Researcher: The target is a YlxR domain-containing protein from Negativicutes: MKGQKNIPERMCLGCRTVHPKKDMIRVVRSPENVYSVDMTGKSPGRGAYICRNEECFRRAEKEHGFERAFKSKMEVAIYETLRKEIFQDEVASKES

The starting antibody Fv, with heavy (HC) and light (LC) chains each numbered sequentially, is: VH: QVQLQESGPGLVKPSETLSLTCTVSGFSVSGYNWHWVRQAPGKGLEWLGVINSSGKTKYNTPFTSRLTISVDTSKNQFSLKLSSVTAADTAVYYCARREIGEDVHWGQGTLVTVSS VL: EIVLTQSPDFQSVTPKEKVTITCRASQSILLLLHWYQQKPDQSPKLLIKHARELQSGIPSRFSGSGSGTDFTLTINSLEAEDAATYYCQQWYSYPWTFGQGTKLEIK

A model of the two together, with the target as the first chain:
Amino acid sequence: MKGQKNIPERMCLGCRTVHPKKDMIRVVRSPENVYSVDMTGKSPGRGAYICRNEECFRRAEKEHGFERAFKSKMEVAIYETLRKEIFQDEVASKES
Amino acid sequence: QVQLQESGPGLVKPSETLSLTCTVSGFSVSGYNWHWVRQAPGKGLEWLGVINSSGKTKYNTPFTSRLTISVDTSKNQFSLKLSSVTAADTAVYYCARREIGEDVHWGQGTLVTVSS
Amino acid sequence: EIVLTQSPDFQSVTPKEKVTITCRASQSILLLLHWYQQKPDQSPKLLIKHARELQSGIPSRFSGSGSGTDFTLTINSLEAEDAATYYCQQWYSYPWTFGQGTKLEIK
Repeated sequence: MKGQKNIPERMCLGCRTVHPKKDMIRVVRSPENVYSVDMTGKSPGRGAYICRNEECFRRAEKEHGFERAFKSKMEVAIYETLRKEIFQDEVASKES
Repeated sequence: QVQLQESGPGLVKPSETLSLTCTVSGFSVSGYNWHWVRQAPGKGLEWLGVINSSGKTKYNTPFTSRLTISVDTSKNQFSLKLSSVTAADTAVYYCARREIGEDVHWGQGTLVTVSS
Repeated sequence: EIVLTQSPDFQSVTPKEKVTITCRASQSILLLLHWYQQKPDQSPKLLIKHARELQSGIPSRFSGSGSGTDFTLTINSLEAEDAATYYCQQWYSYPWTFGQGTKLEIK
């Protein structure tokens, strides 16, 4: 694909391949330095994208992709908060 | 225009089963985590359990033997059944939804009184 | 089970004063704490998520801070409409638990 269509695409921080934005999750660092998941695509601030899977998040975390994209150090608590927000509590899926 | 509405009998006799339904407007029950929370009169909030997007449940420990949460996609509803009730189960019961990147949405609540 | 302990249980306050409510967790819950406001006969209303994120439509006089085990909700200039009960809630792990509540009344 030569990228001639006007389809908005971004590189996933985890797998480092290009995908349509609609297929990924946007993580944003707001102008007030709050890190959040942006399901609208319109939240102000620096945006970074990952595929909707835990492996891509883990790779982005391990390789400091979020920190490079946001130009900021990120606390462990922020990573864990984002992970839980994006992927939900897996324990609930094991109960009946 | 997202709404959650609890419904069911307002009075239940001791030892019977409390049964409530949460009707969802504005989106499908599929694909979300659905919670039940209750509040005894004059008391704090107590989480009862959750049903996730794959239909699996988790219950708060004191309720594991008495509580069933289920979903009915054809009616866009999810439900709570609490067996063997006592006066201690008198409370306002809330349904609630949570999803990625969104606020927790609460229903209006419905009072259930357990009395002879 | 993670216990959340709020302080104070009750406070009678004068309008325009600064109010501070604390929530202490029995173990670290990182930033995974919400603050709710509940008025009589209403469902809880989310004010602050992830300890610090003010929700859309919530007045800027509300703020949240903390991480780990110690969290604070602050109302910088109390308004009469802020009379309510305030709850912290953790979602770090199941069961979700709530603080016992802090009731604010206006003098």

Modeller: All structures and outcomes here come from computed predictions, not measurements.

Researcher: The first round is HC p.Thr57Asn + p.Ile100Leu. Thr57 makes no stable contact, while Ile100, in CDR-H3, rests against target Met39 and Ile86. Is the variant predicted to bind less or more avidly than our starting template?

Modeller: About equally, so the template stays. Leu100 additionally reaches target Ile25, Val37, Arg52 and Glu85, while Asn57 remains unengaged. This largely hydrophobic patch seems to accept either aliphatic side chain.

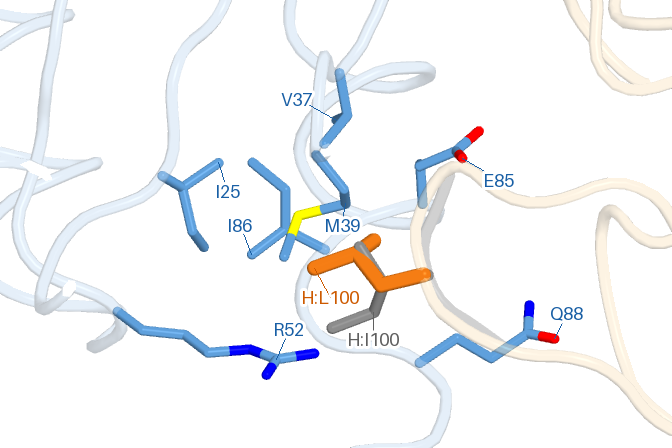
HC p.Ile100Leu, old side chain gray and new orange, with target residues including Val37, Met39 and Ile86 in blue. Each close-up shows one of several predicted models, with close polar atoms joined by dashes; the description keeps to bonds found in a majority of the models.

Researcher: HC Arg98 forms a salt bridge with target Glu85, and LC Glu53 lies against target Val34. Does HC p.Arg98Tyr + LC p.Glu53Leu cost us any binding?

Modeller: No, it gains predicted binding and becomes the template. Tyr98 has no lasting contact, and Leu53 stays against Val34. Leucine plausibly suits that nonpolar neighbour better than a carboxylate does, though either edit could be responsible.

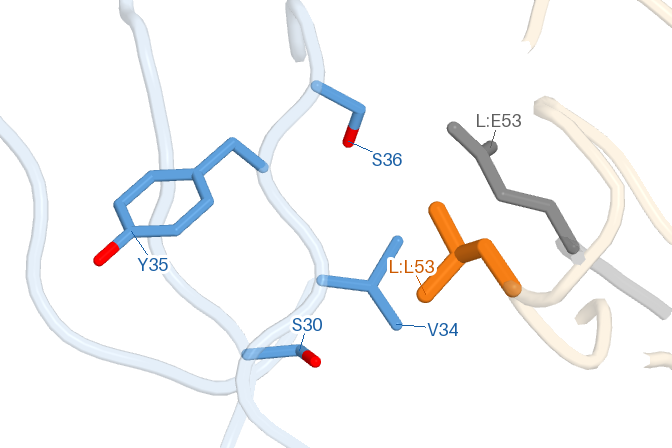
LC p.Glu53Leu beside target Val34, Tyr35 and Ser36.

Researcher: HC Asp103, in CDR-H3, has no consistent target contact. Is it correct that p.Asp103Leu outperforms the template?

Modeller: No, it is predicted to underperform and is dropped. Leu103 finds no partner either, so the contacts don't explain the loss.

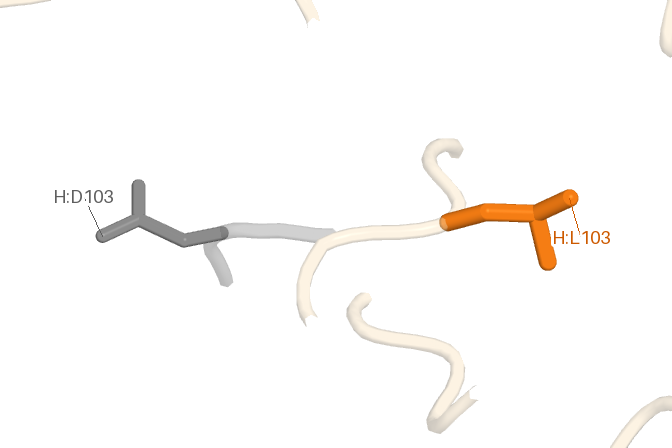
HC p.Asp103Leu, with the old binder overlaid on the new pose and no target residue near enough to draw.

Researcher: HC Thr57 now grazes target Glu95, and LC Leu32 sits against Thr81 and Lys84 on the target helix. What does HC p.Thr57Tyr + LC p.Leu32Gln do to affinity?

Modeller: It lowers predicted affinity sharply, so we keep the template. No reliable pose emerges. A polar glutamine may spoil the packing against the helix, but the tyrosine could also contribute.

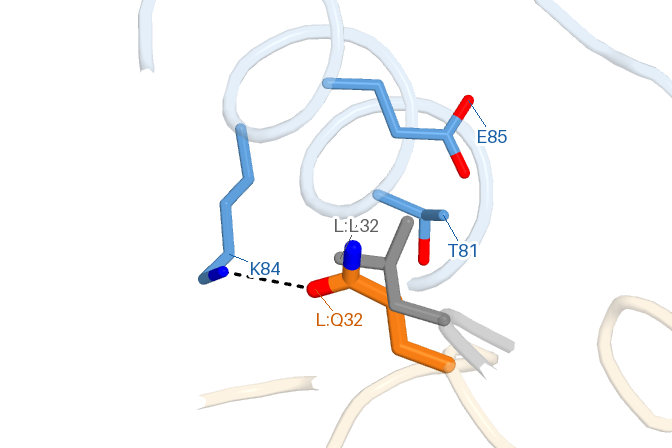
LC p.Leu32Gln with target Thr81, Lys84 and Glu85.

Researcher: LC Trp91, in CDR-L3, only brushes target Glu85 and Gln88. Would ordering p.Trp91Ser give me a better binder?

Modeller: Yes, a far better one by prediction, and it is the new template. Ser91 makes no stable contact itself, but LC Tyr94 now meets target Glu90. Removing a bulky, poorly engaged ring probably lets the loop settle against the target.

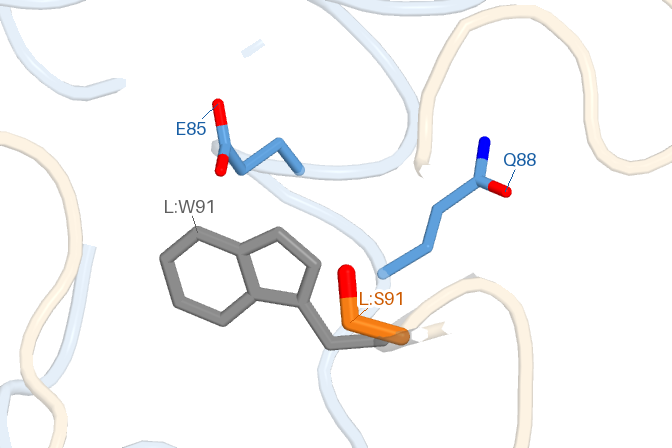
LC p.Trp91Ser near target Glu85 and Gln88.

Researcher: LC Arg52, in CDR-L2, leans on target Val34. Does the p.Arg52Phe variant bind less or more avidly?

Modeller: Less avidly, as modelled, so arginine stays. Phe52 still touches Val34, leaving no obvious explanation in the contacts. The positive charge may be useful near this target's acidic residues.

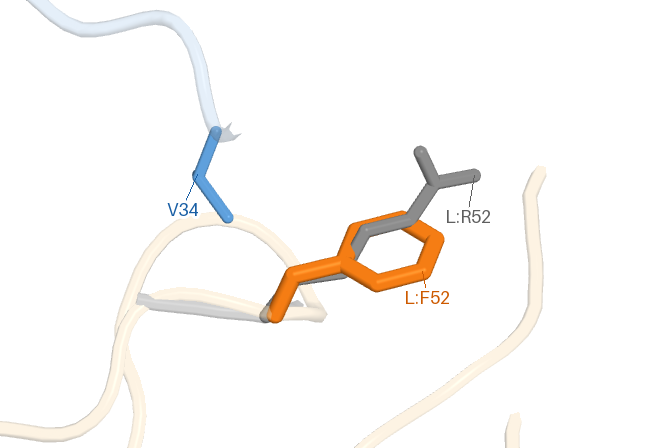
LC p.Arg52Phe beside target Val34.

Researcher: HC Gly31 skims target Ser93 and Lys94, and HC Tyr98 just reaches target Glu85. Does HC p.Gly31Asp + p.Tyr98Arg cost us anything?

Modeller: Yes, much predicted binding is lost, and neither edit is kept. Asp31 has no regular partner. Arg98 regains its salt bridge to Glu85, but HC Gly101 loses its backbone hydrogen bond with target Met39. The bridge may come at the expense of CDR-H3's fit, although the two edits can't be separated.

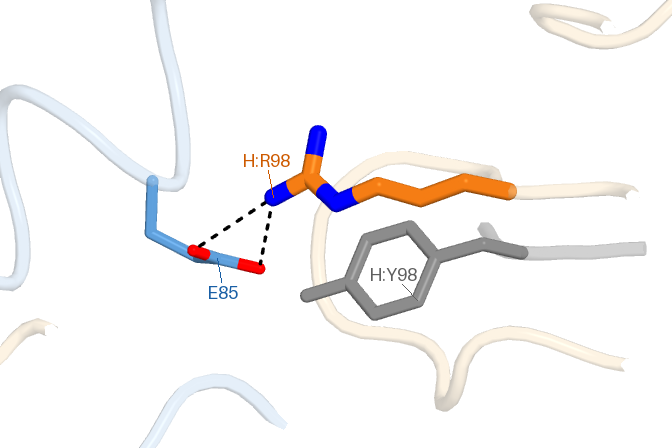
HC p.Tyr98Arg with target Glu85.

Researcher: Neither HC Glu99 in CDR-H3 nor LC Ser93 in CDR-L3 holds a target contact. Is it correct that HC p.Glu99Ala + LC p.Ser93Asn outperforms the template?

Modeller: Correct; it does in the predictions, and both edits carry forward. Ala99 remains unengaged, while Asn93 hydrogen-bonds to target Lys84. The amide's longer reach may help, as might shedding a negative charge near an acidic surface.

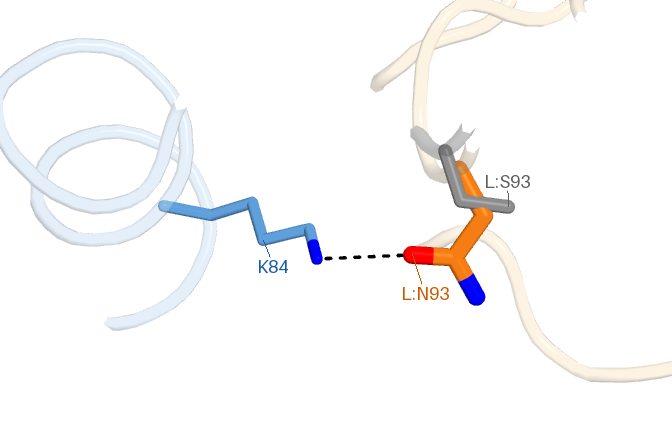
LC p.Ser93Asn with target Lys84.

Researcher: HC Gly101 pairs backbone to backbone with target Met39, and LC Leu30 lies on target Glu80 and Thr81. What does HC p.Gly101Ala + LC p.Leu30Arg do to affinity?

Modeller: It greatly lowers computed affinity, and the template stands. The pose is too uncertain to assign contacts. Even a methyl group might disturb the backbone pairing, or arginine might fit the helix poorly.

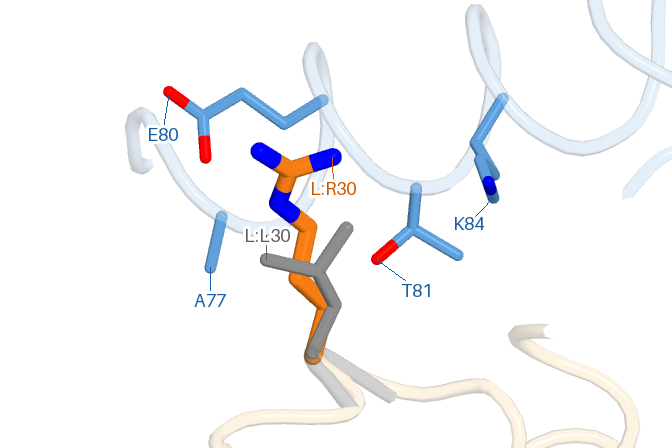
LC p.Leu30Arg, overlaid on the earlier design's pose, with target Ala77, Glu80, Thr81 and Lys84.

Researcher: LC Tyr92 rests against target Lys84 and makes a backbone hydrogen bond to it, while HC Gly101 has its Met39 bond. Would ordering HC p.Gly101Tyr + LC p.Tyr92Phe give me a better binder?

Modeller: No, a far worse one is predicted, so both are discarded. Phe92 preserves the Lys84 contacts. Tyr101 touches target Val37 and Met39 without the backbone bond, HC Ile100 leaves target Val37 and Ile86, and LC Arg52 leaves target Val34. This suggests that the added ring displaces CDR-H3.

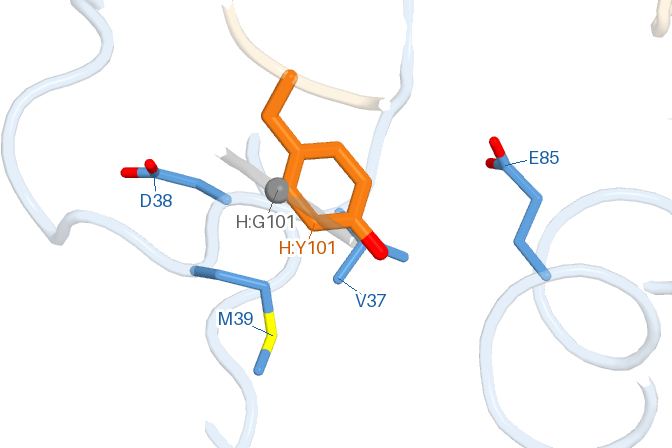
HC p.Gly101Tyr with target Val37, Asp38, Met39 and Glu85.

Researcher: LC Tyr92 and Asn93 both hydrogen-bond to target Lys84. Does the LC p.Tyr92Glu + p.Asn93Tyr variant bind less or more avidly?

Modeller: Far less avidly in the model, leaving the template unchanged. Glu92 forms a salt bridge with Lys84 but sits near target Glu90, and Tyr93 has no stable partner. Some packing appears elsewhere, yet HC Asn33, Asn52 and Lys56 lose their hydrogen bonds to the target's Asp89–Val91 loop. Charge repulsion and the missing amide may both contribute.

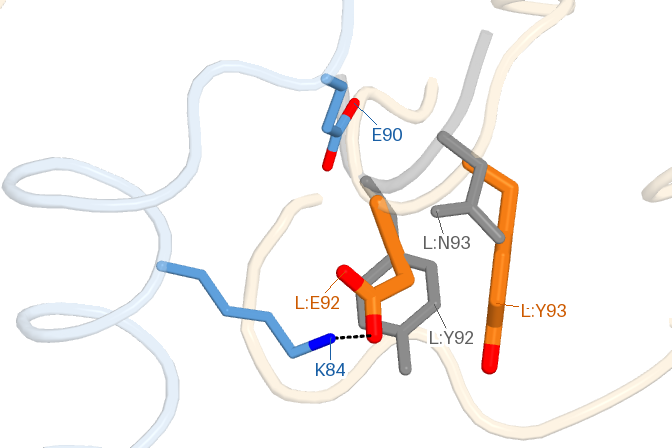
LC p.Tyr92Glu + p.Asn93Tyr with target Lys84 and Glu90.

Researcher: In CDR-H2, HC Val50 and Lys58 both touch target Val91, and Lys58 forms a salt bridge with target Glu90. Does HC p.Val50Met + p.Lys58Val cost us binding?

Modeller: Yes, predicted binding drops, so the pair is set aside. Met50 only grazes target Asp89, and Val58 is disengaged. LC Tyr92 gains a backbone hydrogen bond to target Gln88, but HC Asn52, HC Lys56 and LC Tyr94 lose contacts with the target loop. That acidic stretch likely favors lysine's length and charge, though methionine may also fit poorly.

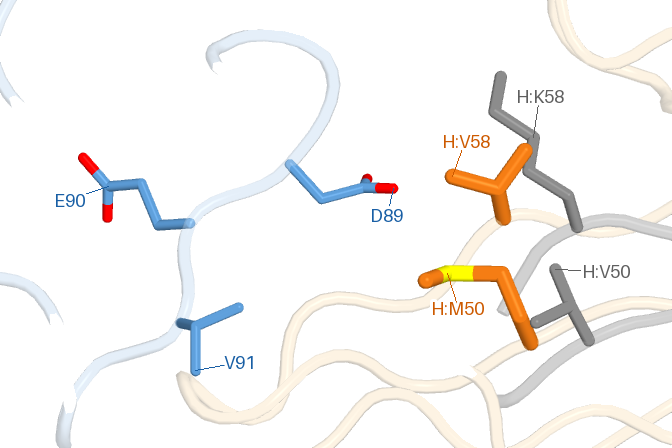
HC p.Val50Met + p.Lys58Val with target Asp89, Glu90 and Val91.

Researcher: LC Lys49 is a framework residue without a regular target contact, and HC Gly101 bonds to target Met39. What does HC p.Gly101Val + LC p.Lys49Arg do to affinity?

Modeller: It lowers expected affinity steeply, and we retain the template. Arg49 stays unengaged. Val101 meets target Val37 and Asp38, but the Met39 bond disappears, as does HC Ile100's contact with Val37. Branched valine probably cannot adopt the backbone shape that glycine allows.

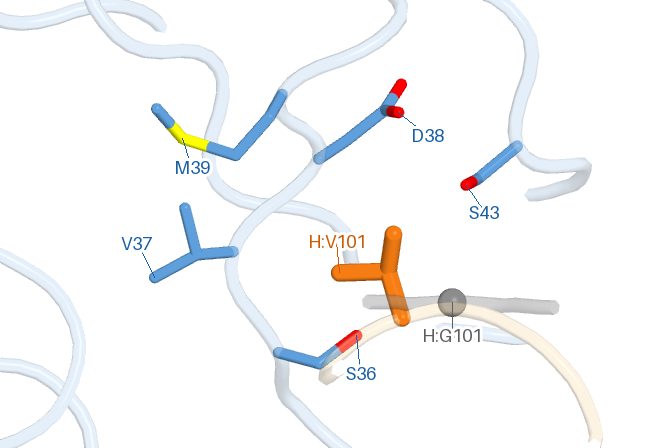
HC p.Gly101Val, with the old binder overlaid on the new pose, near target Val37, Asp38 and Met39.

Researcher: Starting from the same Met39-bonded glycine and unengaged lysine, would ordering HC p.Gly101Arg + LC p.Lys49Ser give me a better binder?

Modeller: No, it is modelled as worse and isn't adopted. Ser49 has no lasting contact, and Arg101 lies against target Val37 without the Met39 bond. LC Leu31 picks up target Ala77, while HC Ile100 loses target Ile86. Again, side-chain packing seems a poor substitute for backbone pairing.

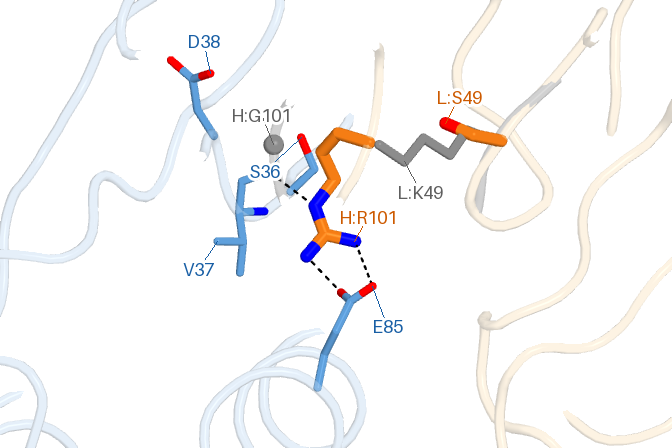
HC p.Gly101Arg + LC p.Lys49Ser, with the old binder overlaid on the new pose, near target Ser36, Val37, Asp38 and Glu85.

Researcher: LC Leu31, in CDR-L1, nestles against target Ile78 and Thr81, with a backbone hydrogen bond to Thr81. Is it correct that p.Leu31Phe outperforms the template?

Modeller: No, predicted performance is on par, so leucine stays. Phe31 keeps those contacts and adds target Ala77, while LC Arg52 loses a salt bridge with target Glu75. The gain and loss may cancel.

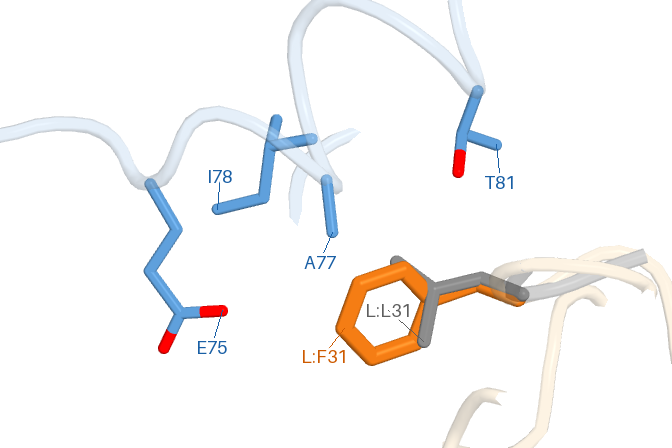
LC p.Leu31Phe with target Glu75, Ala77, Ile78 and Thr81.

Researcher: Which design ranks best overall?

Modeller: The one carrying HC p.Arg98Tyr + p.Glu99Ala and LC p.Glu53Leu + p.Trp91Ser + p.Ser93Asn. It has a confidently modelled interface and is predicted to bind far better than the start: VH: QVQLQESGPGLVKPSETLSLTCTVSGFSVSGYNWHWVRQAPGKGLEWLGVINSSGKTKYNTPFTSRLTISVDTSKNQFSLKLSSVTAADTAVYYCARYAIGEDVHWGQGTLVTVSS VL: EIVLTQSPDFQSVTPKEKVTITCRASQSILLLLHWYQQKPDQSPKLLIKHARLLQSGIPSRFSGSGSGTDFTLTINSLEAEDAATYYCQQSYNYPWTFGQGTKLEIK

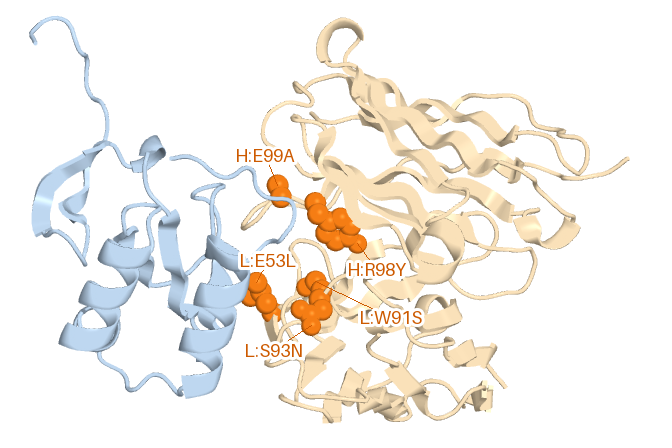
The final complex, target pale blue and binder pale orange, with side chains that differ from the start as orange spheres.

Researcher: What does this target want from a binder?

Modeller: In CDR-H3, the predictions favor an aliphatic residue at HC 100 against target Val37 and Ile86, followed by HC Gly101 pairing with the target's Met39 backbone.

Along the target helix, they favor hydrophobic residues at LC 30 to 32, with LC Tyr92 and Asn93 hydrogen-bonding to Lys84 and LC His50 to Glu85. LC Leu53 and Arg52 cover target Val34, and the arginine also pairs with target Glu75. The target's Asp89–Val91 loop is met by positive HC Lys58, compact HC Val50, and hydrogen bonds from HC Asn33, Asn52 and Lys56 and LC Tyr94.

The predictions prefer small serine to tryptophan at LC 91, and disfavor phenylalanine at LC 52 and leucine at HC 103. Less certainly, since these edits come only in pairs, they argue against a side chain at HC 101, arginine at HC 98, an acid at LC 92, and polar replacements at LC 30 or 32.